# Designing a nanobody against a phage gp6-like head-tail connector protein

A tyrosine on one of the target's helices offers an aromatic ring amid a surface rich in acidic and aliphatic side chains. The target is a phage gp6-like head-tail connector protein, and the binder is a nanobody with three variable loops, CDR1 to CDR3. Every structure and outcome here is computed, and none is measured.

Target sequence: MNEIIQDLLIDIPKASPNKLELLIKRAINQINNYLNKNFSESDSIKNFKYAIEQIVLDTYLYQQSKQYKDGIVRITEGERSIEYKSTSSTGRVIFTDEVKAMLPTPYVRLMG

Starting nanobody: EVQLVESGGGLVQAGGSLRLSCVASGITISNHRMAWYRQPPGNERDWVATIFRGRTYYADSVKGRFTVSRDNAKNTLYLQMNSLEPEDTATYYCWDRRNQIWGQGTLVTVSS

Co-folded model of the target and the binder:
Amino acid sequence: MNEIIQDLLIDIPKASPNKLELLIKRAINQINNYLNKNFSESDSIKNFKYAIEQIVLDTYLYQQSKQYKDGIVRITEGERSIEYKSTSSTGRVIFTDEVKAMLPTPYVRLMG
Amino acid sequence: EVQLVESGGGLVQAGGSLRLSCVASGITISNHRMAWYRQPPGNERDWVATIFRGRTYYADSVKGRFTVSRDNAKNTLYLQMNSLEPEDTATYYCWDRRNQIWGQGTLVTVSS
Repeated sequence: MNEIIQDLLIDIPKASPNKLELLIKRAINQINNYLNKNFSESDSIKNFKYAIEQIVLDTYLYQQSKQYKDGIVRITEGERSIEYKSTSSTGRVIFTDEVKAMLPTPYVRLMG
Repeated sequence: EVQLVESGGGLVQAGGSLRLSCVASGITISNHRMAWYRQPPGNERDWVATIFRGRTYYADSVKGRFTVSRDNAKNTLYLQMNSLEPEDTATYYCWDRRNQIWGQGTLVTVSS
């Protein structure tokens, strides 16, 4: 947990560690749903660190972009945000085809 | 000033090859999550390929045909495109996820 939070803070240094922990847990849940297999938190971080980081980063930046737009009428800076094509099954995170490419093929649902 | 500048686009026959370049200035991209996106005429921007920490990931539609790479000494991202199809016709964009910066794009047209 601490290592992945510190890695994320390199890219989004203003993020609250508590917010990042929440998003990491949501990302793990999304990945487990996609894979049809329950990995523990420690196993998920060990095996899917880069996918978790991507989900958290995309979700955080999307939330900041929406909040920023809602508070400002016009922004003319040269920077542009991406609109994510998300297929999140939980609806709580940005879950894209790019992230799916970082994950193994989903497991077959044999045990219900 | 921070910039990404794509080049190498053009007209090519189906089955042909092109190599795109994205030169970064004002930032060092060696440890960034870098991606190629493409925007077909009249359509939205779609993810193509990503490179991060020596790992590469591809959209299903380009897997096996496209190769993303990075030359850290030249601060340059590449996209080698082989076995091009008319459906690959698009403006191709370089994306630095960490800084949320797009390049201006380079047009690729694949004729039958």

Numbering runs sequentially along each chain, not by an antibody scheme. Initially the binder's CDR2 gathers around that tyrosine, target Tyr50, while arginines from all three loops pair with target carboxylates. Each round alters the incumbent, the best design so far.

1. What does Tyr58Gln/Arg97Met/Asn99Tyr do to the starting design? Result: predicted binding is far weaker. In the incumbent, CDR3's Arg97 lies against target Gln54 and Leu57 and forms salt bridges with target Asp58 and Glu98. Binder Tyr58 only grazes target Ala101, and binder Asn99 has no lasting partner. The variant cannot be placed reliably, so position 97 is only a suspect, being the most engaged of the three.

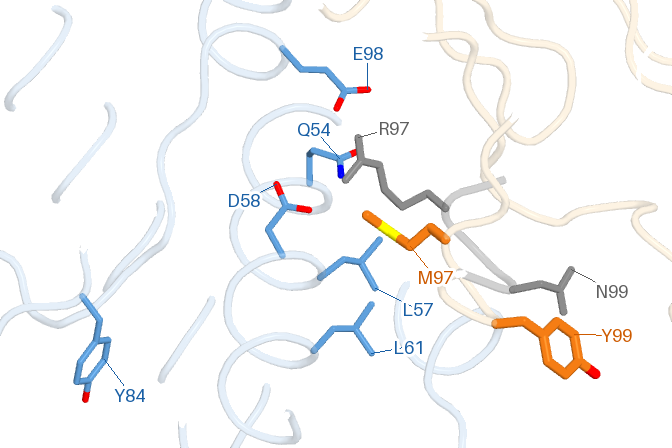
Arg97Met and Asn99Tyr, with old side chains gray and new ones orange, near target Gln54, Leu57, Asp58 and Glu98 in blue. Dashes in these pictures mark polar contacts in a single prediction; the discussion ignores those that don't recur across predictions.

2. How does Phe52Tyr/Tyr57Asn/Asn99Lys fare? Result: it underperforms badly in silico. In CDR2, Tyr52 still meets target Tyr50. Binder Tyr57 rests on target Ala101 and Met102, whereas Asn57 touches Met102 and hydrogen-bonds to the Ala101 backbone. Binder Lys99 finds no steady partner, and binder Arg53 leaves target Tyr50. A small polar amide may cover this nonpolar patch less well than a ring.

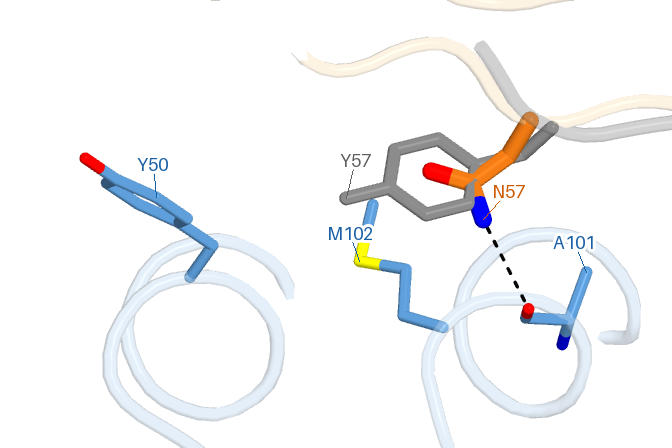
Tyr57Asn beside target Tyr50, Ala101 and Met102.

3. What follows from Phe52Leu/Arg97Phe, which removes a ring from CDR2 and adds one to CDR3? Result: predicted affinity decreases sharply. Binder Phe52 normally touches target Tyr50, and flexible Arg97 runs along target Gln54 and Leu57. A rigid ring may fit that second site poorly, but no trustworthy pose emerges to show it.

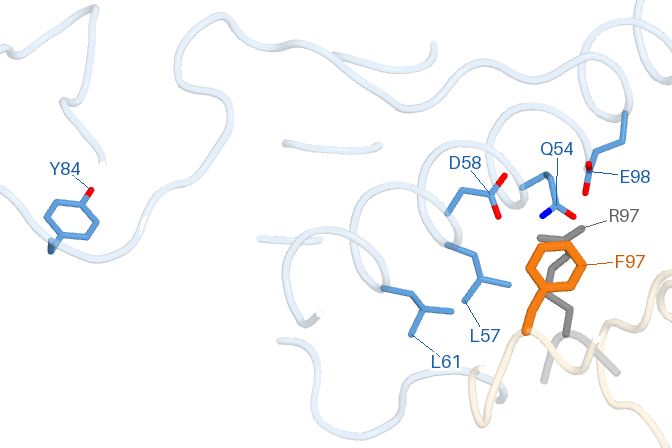
Arg97Phe among target Gln54, Leu57, Asp58 and Glu98.

4. Does Arg33Tyr/Tyr57Met help or hurt? Result: this is a much poorer predicted binder. CDR1's Arg33 forms a salt bridge with target Glu53, which neutral tyrosine cannot reproduce, and methionine replaces the ring over target Ala101 and Met102. Either loss could matter, as the new arrangement is uncertain.

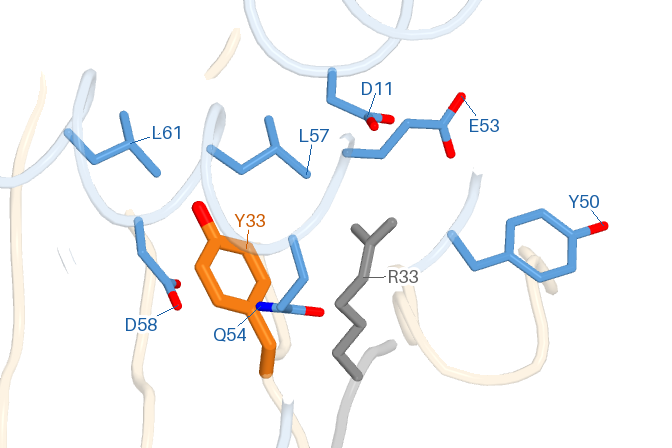
Arg33Tyr near target Glu53, Gln54 and Leu57.

5. What about Arg33Trp/Tyr57Val/Arg98Thr, with a change in each loop? Result: it is predicted to destabilize the complex greatly. In the incumbent, CDR3's Arg98 pairs with target Asp11 and hydrogen-bonds to the backbone of target Ile10. The variant has no dependable pose, but removing both Arg33 and Arg98 plausibly spoils the charge match with this acidic surface.

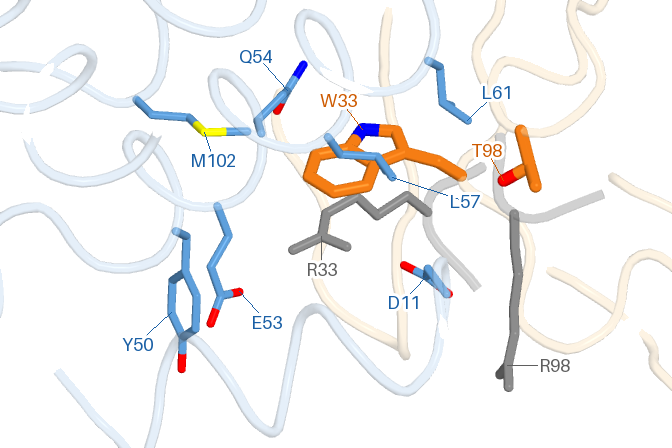
Arg33Trp and Arg98Thr with target Asp11, Tyr50 and Glu53.

6. How does the design respond to Arg53Lys/Arg97Ser/Arg98Lys? Result: predicted binding is much weaker. CDR2's Arg53 pairs with target Asp7 and leans on target Tyr50. Lysine keeps the charge at binder positions 53 and 98 but lacks arginine's flat, hydrogen-bonding tip, while serine leaves little bulk at 97. These are possible costs only, since the new contacts are unresolved.

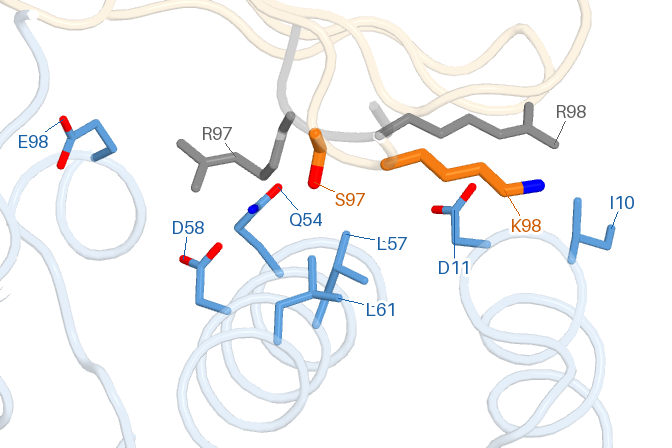
Arg97Ser and Arg98Lys near target Ile10, Asp11, Leu57 and Asp58.

7. Where does Thr50Lys/Trp95Tyr/Arg97Ile lead? Result: predicted affinity decreases steeply. CDR2's Thr50 hydrogen-bonds to target Glu98, and CDR3's Trp95 sits against target Ile82. Lysine could complement the glutamate, yet it may be too long for a threonine's space. Without a credible pose, its effect cannot be told from those of the CDR3 changes.

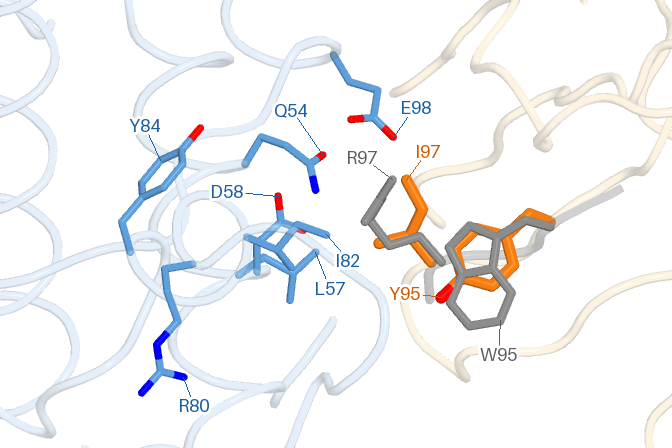
Arg97Ile and Trp95Tyr with target Leu57, Ile82 and Glu98.

8. What happens when Trp95Val/Arg98Ser shortens two CDR3 side chains? Result: the variant underperforms in silico. Val95 loses the tryptophan's contact with target Ile82. Ser98 hydrogen-bonds to target Asp11 but gives up the salt bridge and the bond to target Ile10. The nanobody shifts, parting its Trp47 from target Asp97 and its Arg53 from target Tyr50. Both shorter side chains seem to lack reach.

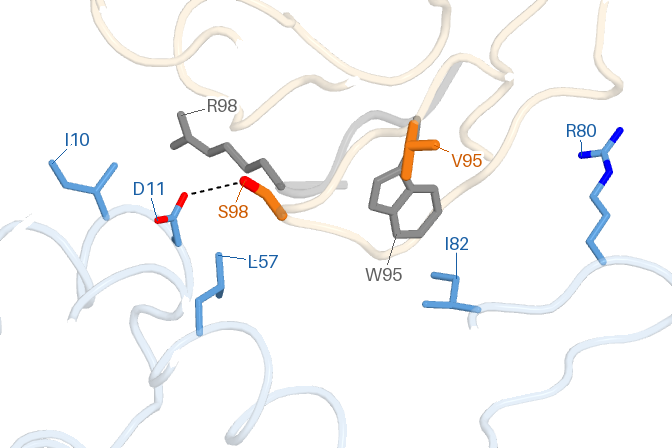
Arg98Ser and Trp95Val near target Ile10, Asp11 and Ile82.

9. How does Phe52Trp/Arg97Ser compare with the incumbent? Result: it is a far poorer predicted binder. Tryptophan enlarges the ring facing target Tyr50, and serine removes most of the side chain lying along target Gln54 and Leu57. Crowding at one site or a gap at the other is conceivable, though the model settles on no clear arrangement.

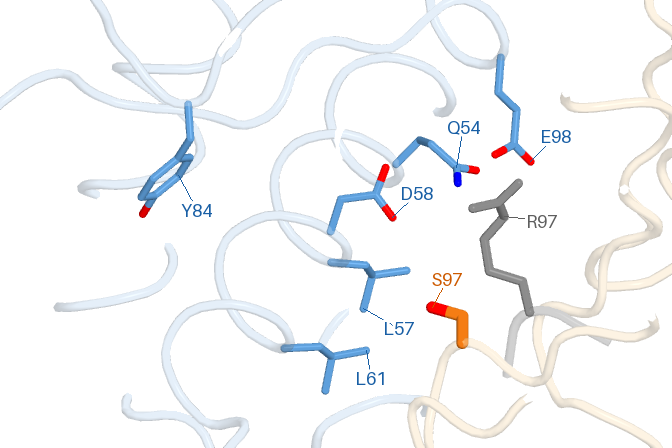
Arg97Ser beside target Gln54, Leu57, Asp58 and Glu98.

10. What comes of Thr50Val/Arg53Lys/Tyr57Ser, all in CDR2? Result: the trio is predicted to destabilize the complex severely. Valine resembles threonine but lacks the hydroxyl for bonding to target Glu98. Lysine alters the partner of target Asp7, and serine offers little to cover target Ala101 and Met102. The variant's own contacts remain unknown.

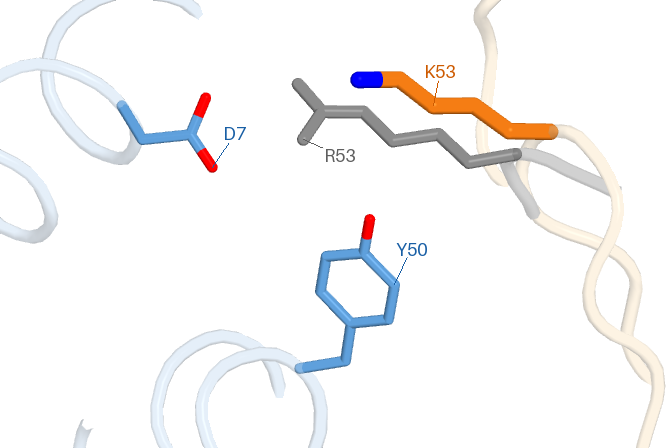
Arg53Lys, laid onto the incumbent's pose, with target Asp7 and Tyr50.

11. Does Thr28Asp/Arg55Ala help or hurt? Result: predicted affinity increases, and this variant replaces the starting design as incumbent. Position 28 in CDR1 has no stable target contact before or after. In CDR2, Ala55 touches target Tyr50 as the arginine did, suggesting that a long charged side chain is unnecessary there. Binder Arg33 also gains contact with target Gln54. The contacts do not clearly explain the gain or assign it to either change.

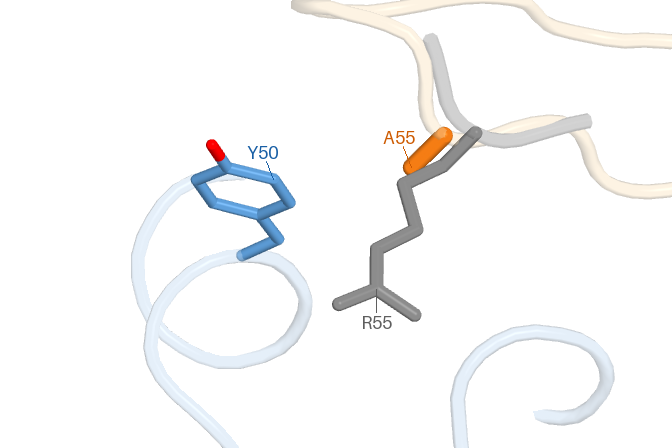
Arg55Ala next to target Tyr50.

12. What does Ala55Leu/Tyr58Asp/Arg98Tyr do to this incumbent? Result: it underperforms heavily in silico. Tyrosine cannot keep Arg98's salt bridge with target Asp11, aspartate adds negative charge near an acidic surface, and leucine adds bulk beside target Tyr50. Any of these could contribute, and no reliable pose is available to decide.

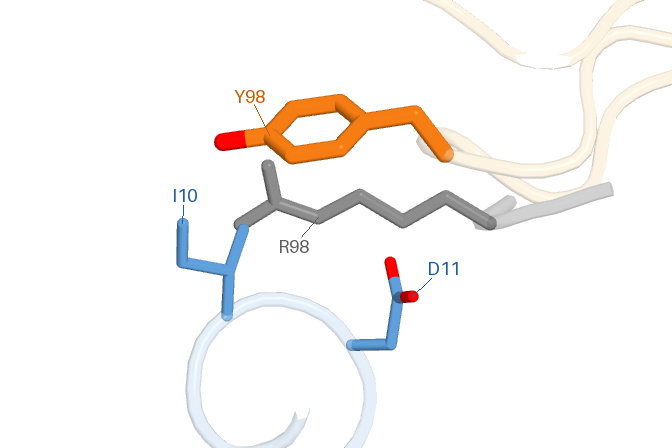
Arg98Tyr with target Ile10 and Asp11.

13. How does CDR2 take Thr50Asp/Phe52Ile/Tyr57Trp? Result: predicted binding is far weaker. Aspartate puts a carboxylate where binder Thr50 bonds to target Glu98, inviting repulsion. The other changes reshape the side chains facing target Tyr50, Ala101 and Met102. With the variant's placement in doubt, the charge clash remains an inference.

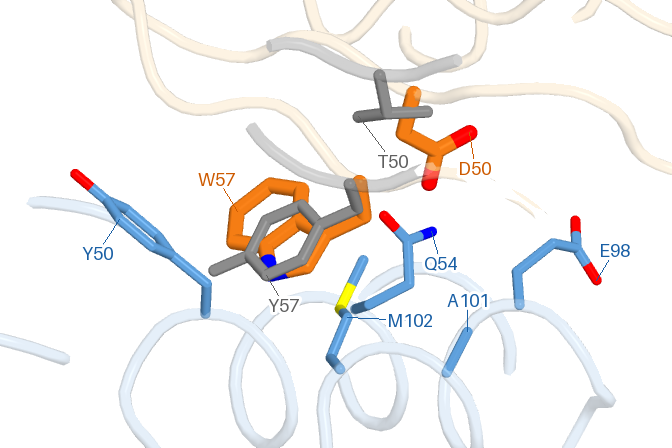
Tyr57Trp and Thr50Asp near target Tyr50, Glu98, Ala101 and Met102.

14. What follows from Phe52Val/Tyr57Phe/Arg97Leu? Result: predicted binding is far stronger, and all three changes enter the incumbent. Val52 keeps contact with target Tyr50, and Phe57 now spans target Tyr50 and Met102. Leu97 gives up the salt bridges to target Asp58 and Glu98 and nestles against target Asp11, Leu57 and Leu61. The nanobody shifts: its Arg33 reaches target Leu57, and its framework Tyr37 meets target Ile72 and hydrogen-bonds to target Lys69. Binder Arg53 loses target Asp7, and binder Arg98 loses target Ile10. Better nonpolar fit may outweigh the lost polar links, though no single change can claim the credit.

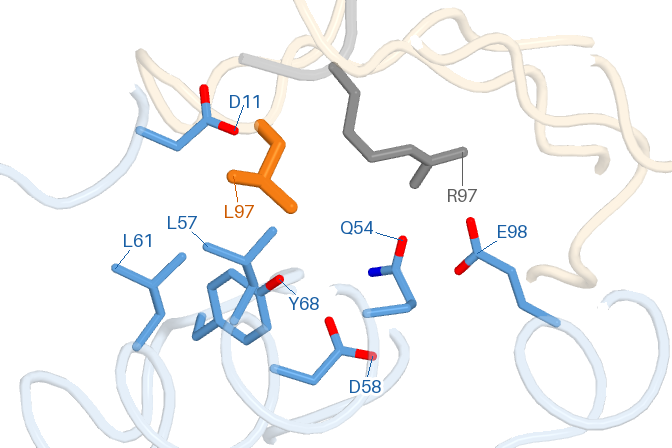
Arg97Leu among target Asp11, Leu57, Asp58 and Leu61.

15. Where does Trp95Tyr/Leu97Phe take the design? Result: predicted affinity decreases greatly. Binder Trp95 now lies against target Tyr68 and Lys69, whereas Tyr95 holds no steady contact. Phe97 touches target Gln54 and Leu57 but not Leu61. The pose moves, restoring links to target Asp7 and Ile10 while binder Tyr37 loses target Lys69 and Ile72, and binder Trp47 loses target Asp97. The restored links apparently do not compensate.

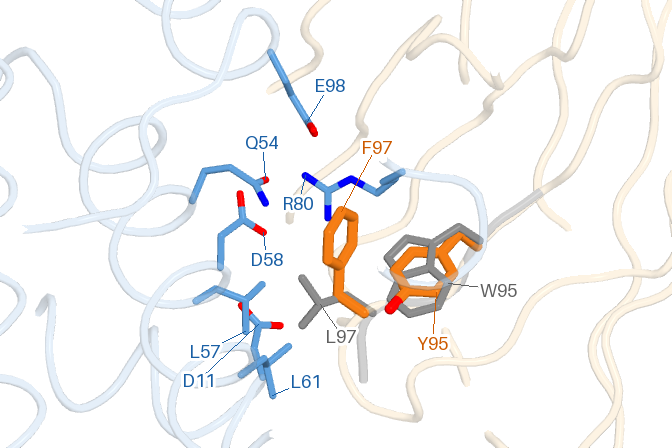
Leu97Phe and Trp95Tyr with target Gln54, Leu57 and Leu61.

16. What about Thr50Phe/Leu97His? Result: it is a much poorer predicted binder. Phe50 touches target Gln54 and Met102 but forfeits the hydrogen bond to target Glu98. His97 hydrogen-bonds to target Gln54 and Asp58, keeping Leu57 but leaving Leu61. Although salt bridges form elsewhere, binder Tyr37 and Trp47 lose the same partners as in the previous round. Added polar contacts seem a poor trade for the incumbent's fit.

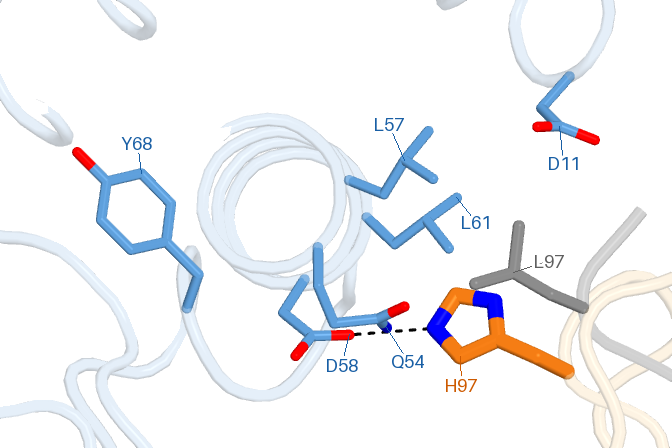
Leu97His beside target Gln54, Leu57, Asp58 and Leu61.

17. How does Arg33Leu/Leu97Ile/Arg98Tyr fare? Result: it is predicted to destabilize the complex substantially. It removes the arginines that pair with target Glu53 and Asp11, along with Arg33's hydrogen bond to target Gln54, and changes the branching of the side chain facing target Leu57 and Leu61. Lost charge pairing is a reasonable guess, with no firm pose to confirm it.

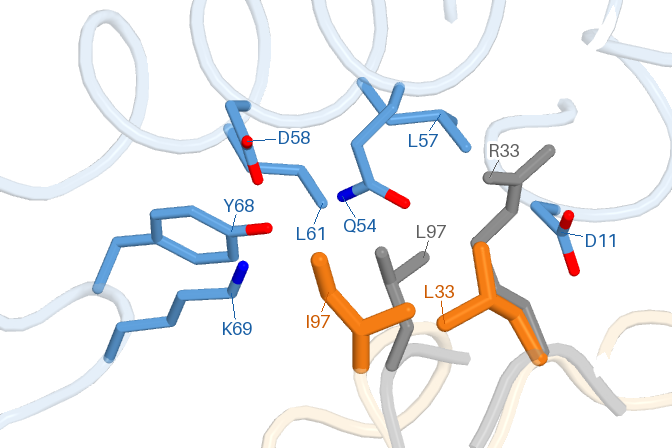
Arg33Leu and Leu97Ile, laid onto the incumbent's pose, near target Asp11, Gln54, Leu57 and Leu61.

The best design overall comes from round 14. It carries Thr28Asp/Phe52Val/Arg55Ala/Tyr57Phe/Arg97Leu, has a confidently modelled interface, and is a far better predicted binder than the start.

Final nanobody: EVQLVESGGGLVQAGGSLRLSCVASGIDISNHRMAWYRQPPGNERDWVATIVRGATFYADSVKGRFTVSRDNAKNTLYLQMNSLEPEDTATYYCWDLRNQIWGQGTLVTVSS

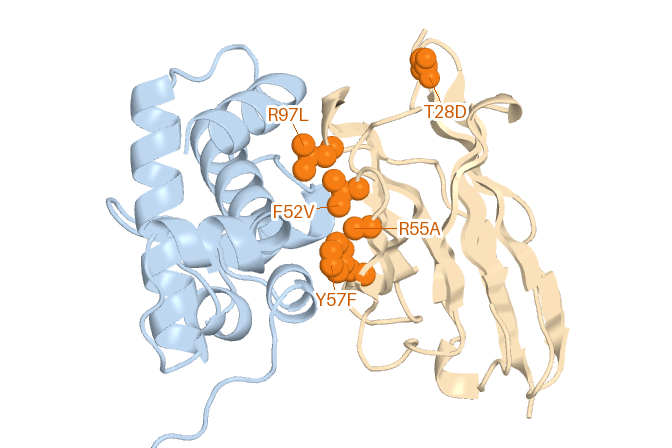
The final complex, with the target pale blue, the binder pale orange and side chains that differ from the start as orange spheres.

Against this target, the predictions favor fitted nonpolar contacts flanked by arginines. Binder Val52, Ala55 and Phe57 surround target Tyr50, with Phe57 also covering target Met102, while binder Leu97 meets target Leu57 and Leu61. Val52, Phe57 and Leu97 are supported only as a set. Arginines at binder positions 33 and 53 pair with target Glu53, and the one at 98 with target Asp11. Binder Thr50 supplies a small hydrogen-bonding side chain for target Glu98, and the binder's aromatic Tyr37, Trp47 and Trp95 engage the regions around target Lys69 and Glu98.

The predictions disfavor designs that replace binder Arg33, Thr50, Trp95 or Arg98, put a non-aromatic residue or tryptophan at 57, or put a ring or serine at 97. Hydrophobicity at 97 is no guarantee either, since the methionine and isoleucine variants also underperform in silico. Each of these warnings comes from combined changes, so none is established for a single position alone.